The target is the SH2 domain of mouse SH2 domain-containing adapter protein D.

Target sequence: WFHGPLSRAEAENLLSLCKEGSYLVRLSETRAQDCILSLRSNQGSMHLKFARTRENQVVLGQHSGPFPSIPELVLHYSARPLPVQGAEHLALLYPV

Starting nanobody, numbered sequentially rather than by an antibody scheme: QVQLQESGGGLVQAGGSLTLSCAVSGLTSIVKQNGWFRQAPGKEREFVAAIIVAYGTTYYTDSVKGRFTISRDNAKNTVFLQMNSLKPEDTAVYYCAAARGIFIGGDNWDEQFDYWGQGTQVTVSS

Co-folded model of the target and the binder:
């Protein structure tokens, strides 16, 4: 599910072939250190930027618990609804 | 092709209110998110507000929270920005924008929008 550098448009093209809950992680083409979670919903592709805390842990939005790494965050939300306003009906079900 | 046309800009006194409108036309079914941006003279274009078309979820930059409200009339494909308690610092050209995907959080909002209007001037006098 980790794709390295991938544009938003390329991610949308890949996810357009996939069912709701399909996801990938990519590097931002404009800010190479930023990782983006791209996710298929029935209402279109969603793009969520990972952030880091002062303690260098990973969060997604304001309500996720901090995690030591992106793989640990992704695993946690493979069985739980996402903690992000606008995506609370979705989980990370199908790695692309 | 998606086209955006802003209206409603003008001159207003500090503390006043103004409503911007944005007519969205063309292949409107591909638009998943709308936004408002602004650019003051000599500054970079900055994000103001966004709305997810399907869900109505809104996002705002901190300097406008509590003063500005983004909304959308989906039947008319029209996006609005209600601007209250205007300050001279709000003086800028305001741009309507549309995106084919949904972007949630972070910075670099302007890079996530695919279609842009020509802008409408808002001037707030003291």

All structures and outcomes described here are model predictions, not experimental results.

## Trial 1: T57V+G101K

For the T57V+G101K variant, binding to the target probably deteriorates sharply, so the starting design remains the running best. In that design, T57 of CDR2 rests against target Q85, and G101 of CDR3 grazes target E12 and S45. The variant cannot be placed reliably, so its contacts are unknown. Lysine may crowd the site and repel nearby target R8, but the two mutations are not tested separately.

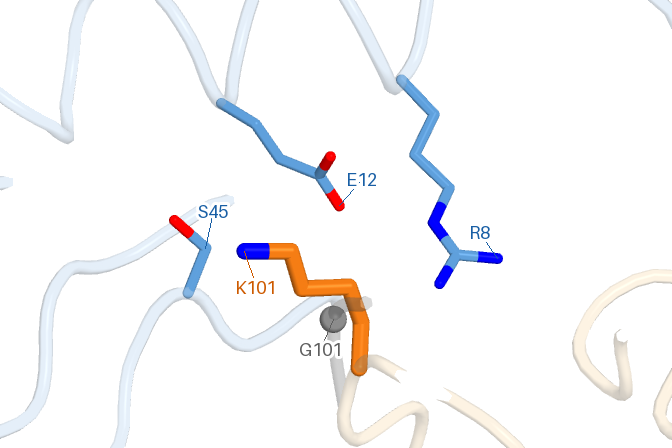
G101K near target R8, E12 and S45, with the old side chain in gray, the new one in orange and target residues in blue. Only one of the repeated predictions is pictured each time, with dashes for its possible hydrogen bonds; a bond that most other predictions lack is treated as absent in the text.

## Trial 2: I102V

For the I102V variant, predicted affinity falls relative to the running best. Binder I102 forms backbone hydrogen bonds with S45 and H47 on a target strand, while its side chain lies against target M46. The variant's binding mode is uncertain. Valine is only one carbon smaller, which suggests that the full reach of isoleucine toward M46 matters.

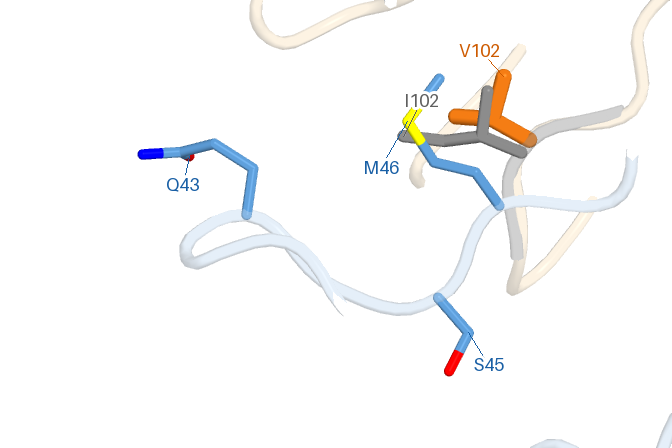
I102V beside target Q43, S45 and M46.

## Trial 3: T58V

The T58V variant's modelled grip is about as tight as before, and the mutation is not kept. Threonine and the similarly shaped valine both only brush target Q85, so the hydroxyl at this CDR2 position appears to contribute little.

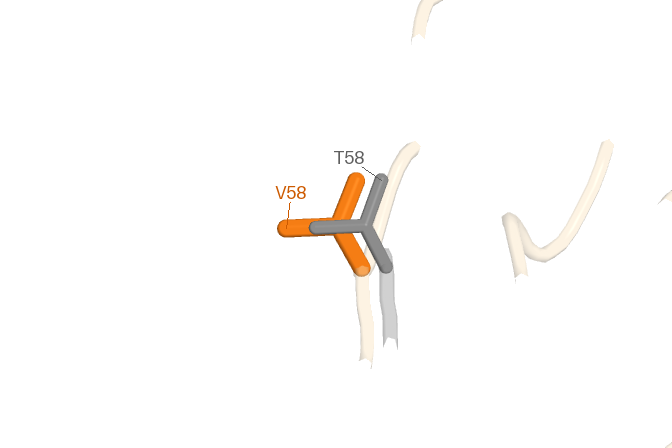
T58V, with no target residue close enough to be drawn.

## Trial 4: Y55I+R100Y

Grafting Y55I+R100Y onto the running best is predicted to loosen its grip. Y55 in CDR2 contacts target Q43, M46 and H89 and hydrogen-bonds to H89, while R100 in CDR3 sits close to the like-charged target R8. No dependable structure emerges for the variant. Losing the aromatic ring at 55 may outweigh any relief of repulsion at 100, although neither effect is isolated.

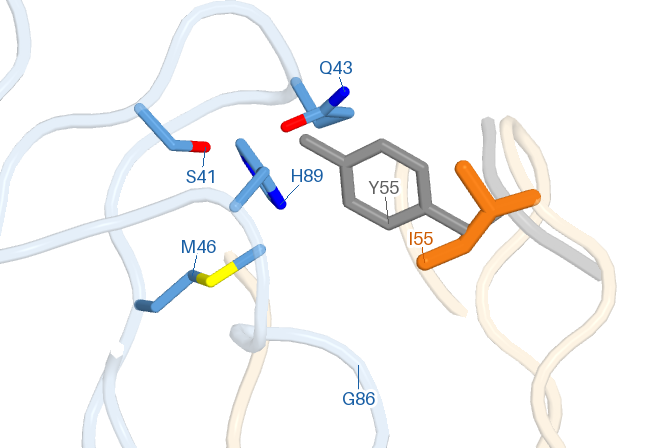
Y55I among target S41, Q43, M46, G86 and H89.

## Trial 5: D107K+Q112A

D107K+Q112A is predicted to destabilize the complex. In CDR3, D107 forms salt bridges with target R31 and K49, and Q112 hydrogen-bonds to target R8. The variant's placement is unresolved, but lysine would bring positive charge to a basic patch and alanine has no side-chain group for hydrogen bonding. Either could account for the loss.

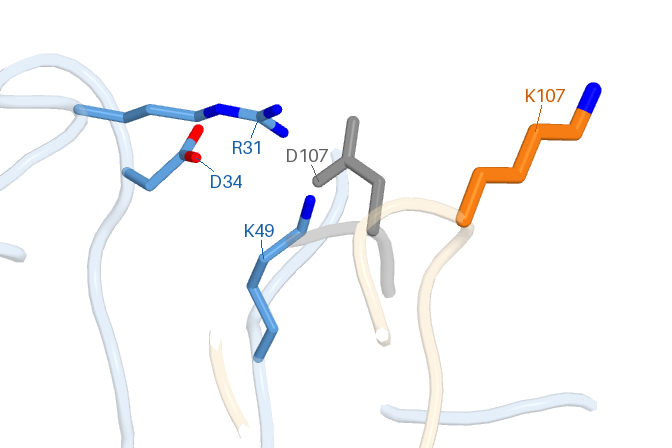
D107K near target R31, D34 and K49.

## Trial 6: I102V+F103E

The I102V+F103E variant is expected to associate far less readily than the running best, and the model gives it no reliable orientation. Besides shortening the side chain that meets target M46, it removes the ring of binder F103 from target H47. I102V alone costs less, so the glutamate probably adds a penalty by putting charge in place of an aromatic contact.

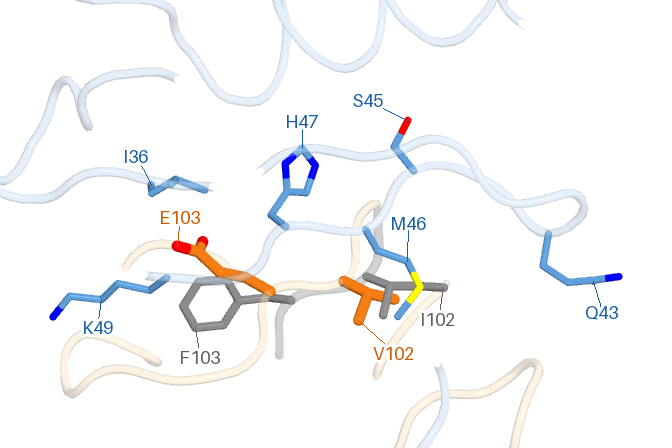
I102V+F103E near target Q43, S45, M46, H47 and K49.

## Trial 7: Y55W+G101S

For the Y55W+G101S variant, binding probably improves, and it becomes the running best. Binder W55 retains contact with target Q43 and M46, gives up H89, and reaches the loop at G86 and A87, hydrogen-bonding to the G86 backbone. Binder S101 rests against target S45 and forms hydrogen bonds to R8 and E12 on the target helix, which glycine lacked.

Elsewhere, binder I104 gains a backbone hydrogen bond with target K49, and T57 trades its packing against target Q85 for a bond to that residue's backbone, which Y59 loses. Both the larger ring and the new hydroxyl plausibly help.

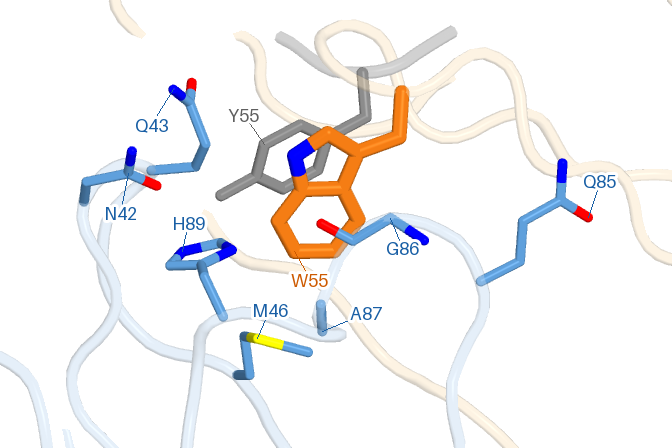
Y55W among target Q43, M46, G86, A87 and H89.

## Trial 8: I102S+N108R

For the I102S+N108R variant, computed affinity drops below that of the running best. Binder S102 preserves the backbone bonds to target S45 and H47 but loses the contact with M46, consistent with a need for hydrophobic bulk here. In CDR3, N108 hydrogen-bonds to target R31, whereas R108 puts a like charge against it. Both changes look unfavorable, and the binder also loses the contact of W55 with target A87.

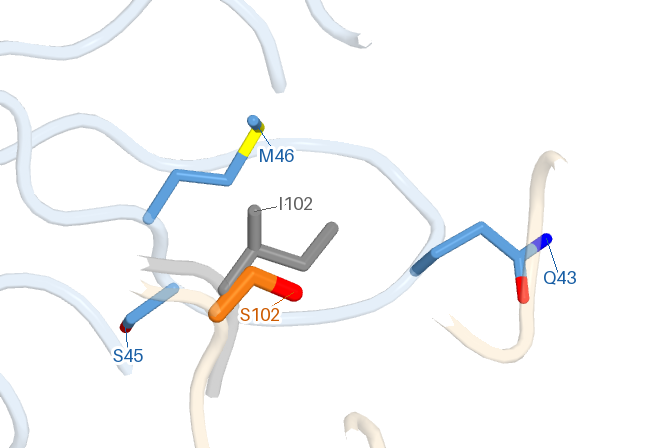
I102S beside target Q43, S45 and M46.

## Trial 9: I104K+G105R

The I104K+G105R variant's predicted grip is much looser than before. Binder I104 pairs its backbone with target H47 and K49 and nestles against L48 and V84, while G105 skims K49. The variant has no trustworthy bound structure. Lysine is probably a poor match for that hydrophobic patch, and arginine would add bulk and positive charge beside target K49.

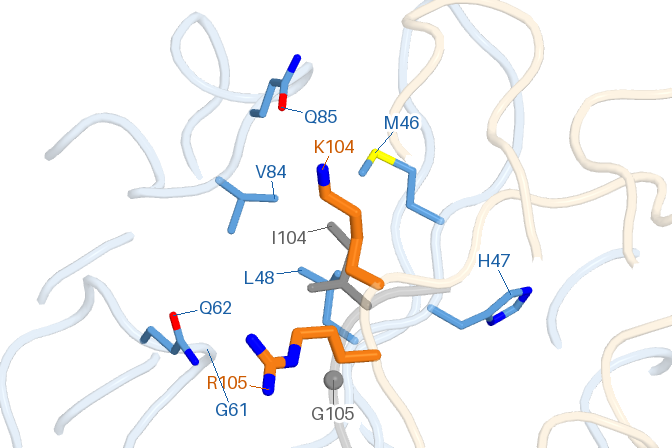
I104K+G105R near target H47, L48, G61, Q62 and V84.

## Trial 10: T57I

Grafting T57I onto the running best leaves its modelled grip essentially unchanged, and threonine stays. Isoleucine replaces the hydrogen bond to the target Q85 backbone with packing against the same residue, and binder W55 loses its bond to target G86. The added nonpolar contact may offset these losses.

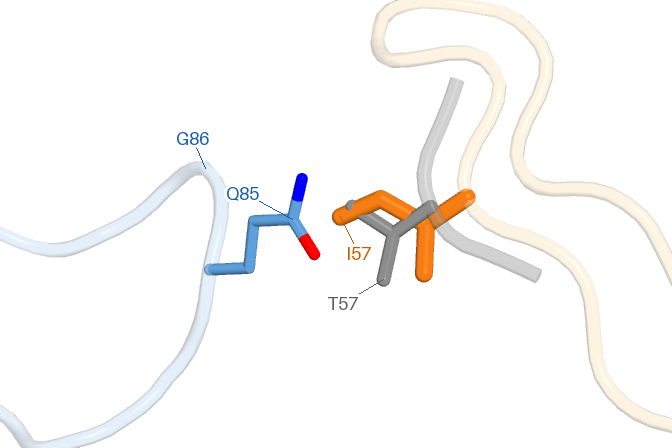
T57I beside target Q85 and G86.

## Trial 11: A99S

A99S is predicted to stabilize the complex substantially and is carried forward. Near the start of CDR3, A99 makes no steady target contact, and serine only grazes target R8. Further along the loop, however, I104 gains contact with target G61, and the G105 backbone hydrogen-bonds to target Q62. The contacts of serine itself do not explain the gain, which may come from a change in how CDR3 is seated.

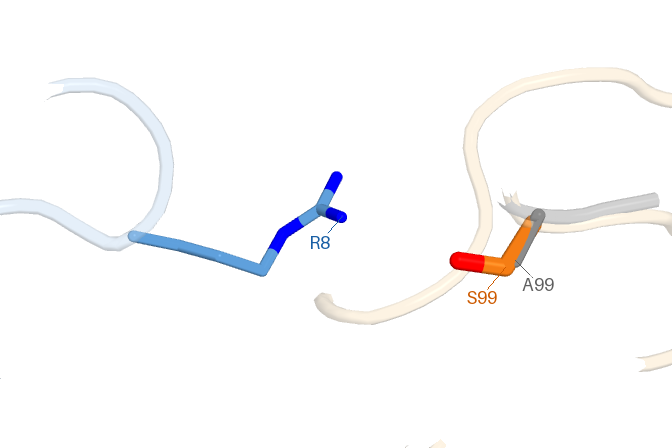
A99S near target R8.

## Trial 12: W55F

The W55F variant is expected to associate much less readily than the running best. Phenylalanine still meets target Q43 and G86 but loses M46, A87 and the hydrogen bond to the G86 backbone. Binder Y59 and I104 also lose contact with target Q62 and G61, respectively, and a salt bridge gained between binder D107 and target R31 does not compensate. Aromaticity alone seems insufficient: tryptophan, like the original tyrosine, offers both greater reach and a hydrogen-bond donor.

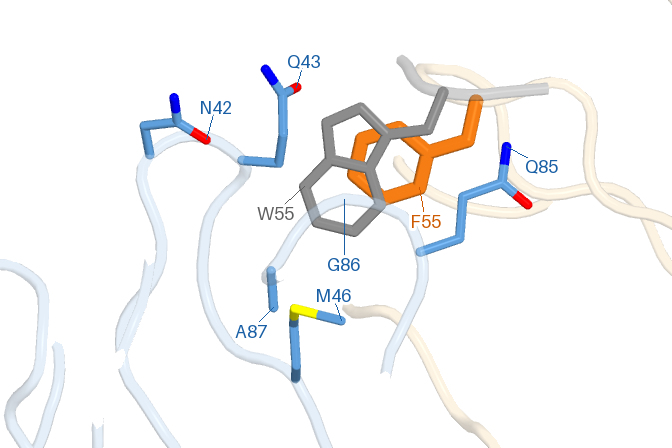
W55F among target Q43, M46, G86 and A87.

## Trial 13: S101V+F103I

For the S101V+F103I variant, binding probably deteriorates markedly. Binder V101 contacts target E12, S45 and H47 but cannot reproduce the hydrogen bonds of serine to R8 and E12. The F103 ring lies against target H47 and K49, whereas I103 makes only glancing contact with R8 and H47. The loss may reflect the missing hydroxyl, the missing flat ring or both.

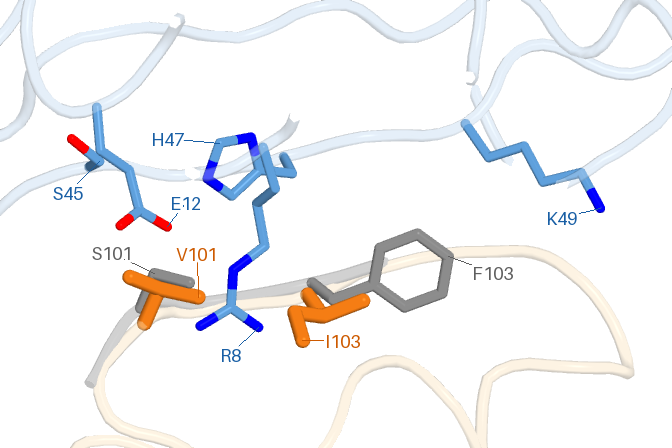
S101V+F103I near target R8, E12, S45, H47 and K49.

## Trial 14: S99L+G106N

For the S99L+G106N variant, predicted affinity rises, making it the new running best. Binder L99, like serine, only skims target R8, so a hydroxyl at 99 appears unnecessary. In CDR3, G106 brushes target Q62, whereas N106 hydrogen-bonds to target K49. The binder loses the S101 bond to target R8 and the contact of K32 with target Q43. The asparagine bond is the visible gain, but this pair cannot show which mutation is responsible.

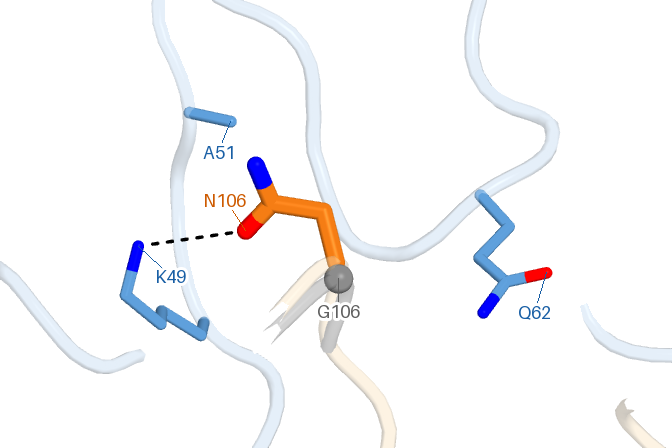
G106N near target K49, A51 and Q62.

## Trial 15: Y59K+S101I

The Y59K+S101I variant's computed grip is looser than before. The Y59 ring in CDR2 leans on target Q62, which lysine scarcely reaches. Binder I101 exchanges the hydrogen bond to target E12 for packing against R8 and H47. Although binder R100 gains a salt bridge with E12, F103 loses target H47, and I104 loses G61 and V84. Bulk at 101 may displace the neighboring CDR3 residues, though Y59K could also contribute.

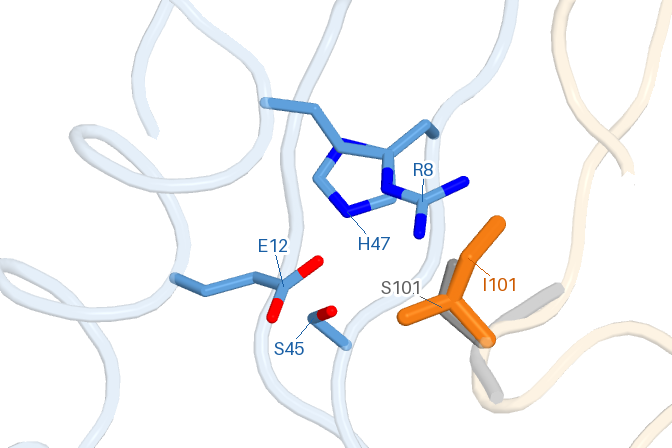
S101I among target R8, E12, S45 and H47.

## Trial 16: N106T

Grafting N106T onto the running best leaves its predicted grip about the same, and asparagine is retained. Threonine loses the hydrogen bond to target K49 and only lightly touches A51, G61 and Q62. That bond therefore seems dispensable, which cautions against crediting it for the gain in trial 14.

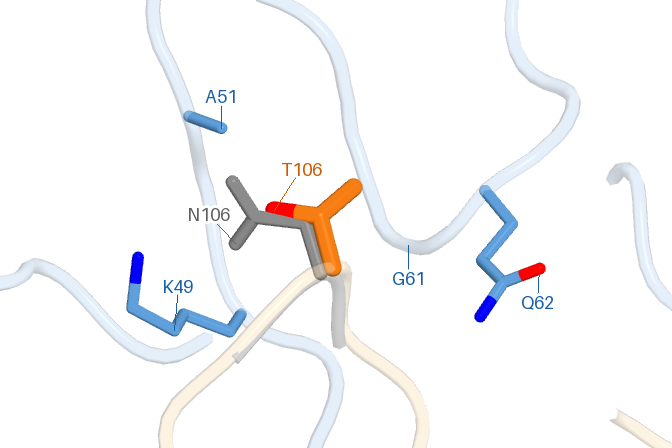
N106T near target K49, A51, G61 and Q62.

## Trial 17: T57I+Y59I

T57I+Y59I is predicted to make the complex less stable. Binder I57 lies against target Q85 and G86 without the hydrogen bond to the Q85 backbone, and I59 keeps only a faint contact with target Q62. Binder W55 and I104 also lose packing against target G86 and L48, respectively. T57I alone is neutral in an earlier background, so removal of the tyrosine ring is the likelier cause.

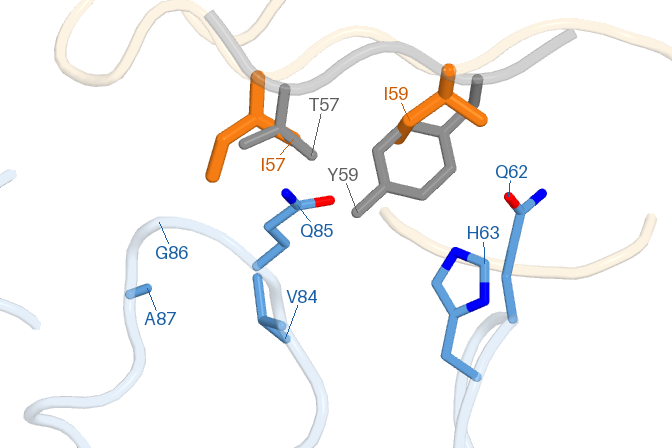
T57I+Y59I near target Q62, H63, Q85 and G86.

## Trial 18: T57Q+I104T

The T57Q+I104T variant is expected to associate less readily than the running best. Binder Q57 touches target Q85 but does not bond to its backbone. T104 keeps the backbone pairing with target H47 and K49 and the contact with L48, yet loses G61 and V84, while binder G105 loses its bond to target Q62. The smaller, more polar threonine probably underfills this patch, although T57Q may share the blame.

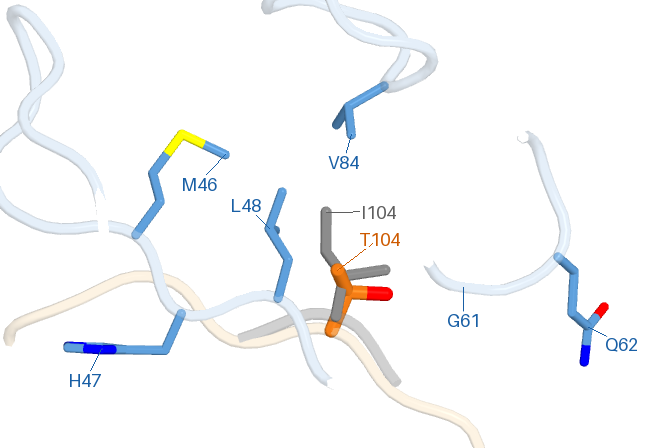
I104T near target H47, L48, G61, Q62 and V84.

## Final design and target preferences

The best design is that of trial 14, carrying Y55W+A99L+G101S+G106N relative to the start. It has a confidently modelled interface and is predicted to bind far better than the starting nanobody.

Final sequence: QVQLQESGGGLVQAGGSLTLSCAVSGLTSIVKQNGWFRQAPGKEREFVAAIIVAWGTTYYTDSVKGRFTISRDNAKNTVFLQMNSLKPEDTAVYYCAALRSIFIGNDNWDEQFDYWGQGTQVTVSS

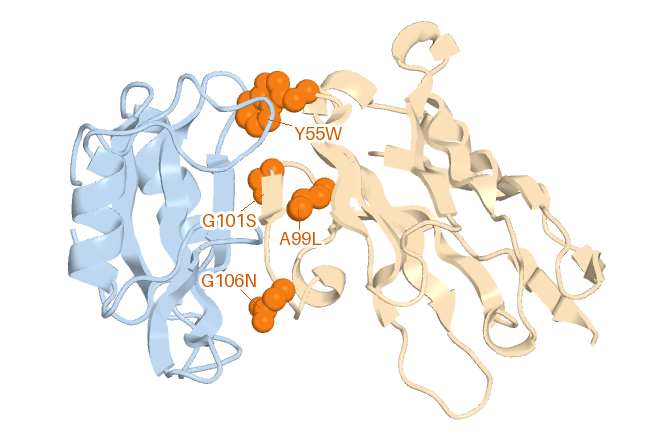
The final complex, with the target in pale blue, the binder in pale orange and side chains that differ from the start as orange spheres.

The predictions favor a CDR3 that pairs its backbone with the target strand at S45, H47 and K49. Along this stretch, the binder does best with isoleucine at 102 against target M46, an aromatic ring at 103 against H47 and K49, and isoleucine at 104 against L48, G61 and V84. Position 101 appears to suit a small hydrogen-bonding side chain facing target E12. In CDR2, the predictions favor tryptophan at 55, spanning target Q43, M46, G86 and A87, and tyrosine at 59 against target Q62.

Acidic and polar binder residues complement the target's basic groups: D107 meets K49, N108 and E111 meet R31, and D114 meets R8. Binder positions 57, 58 and 106 each tolerate a modest substitution, while 99 can strongly affect predicted binding with almost no direct contact.

The predictions argue against smaller side chains at binder positions 55, 102 and 104, loss of the rings at 59 and 103, bulk at 101, and added positive charge near target R31 and K49. Of these warnings, only those for 55 and 102 rest on single mutations, and the others are inferred from pairs.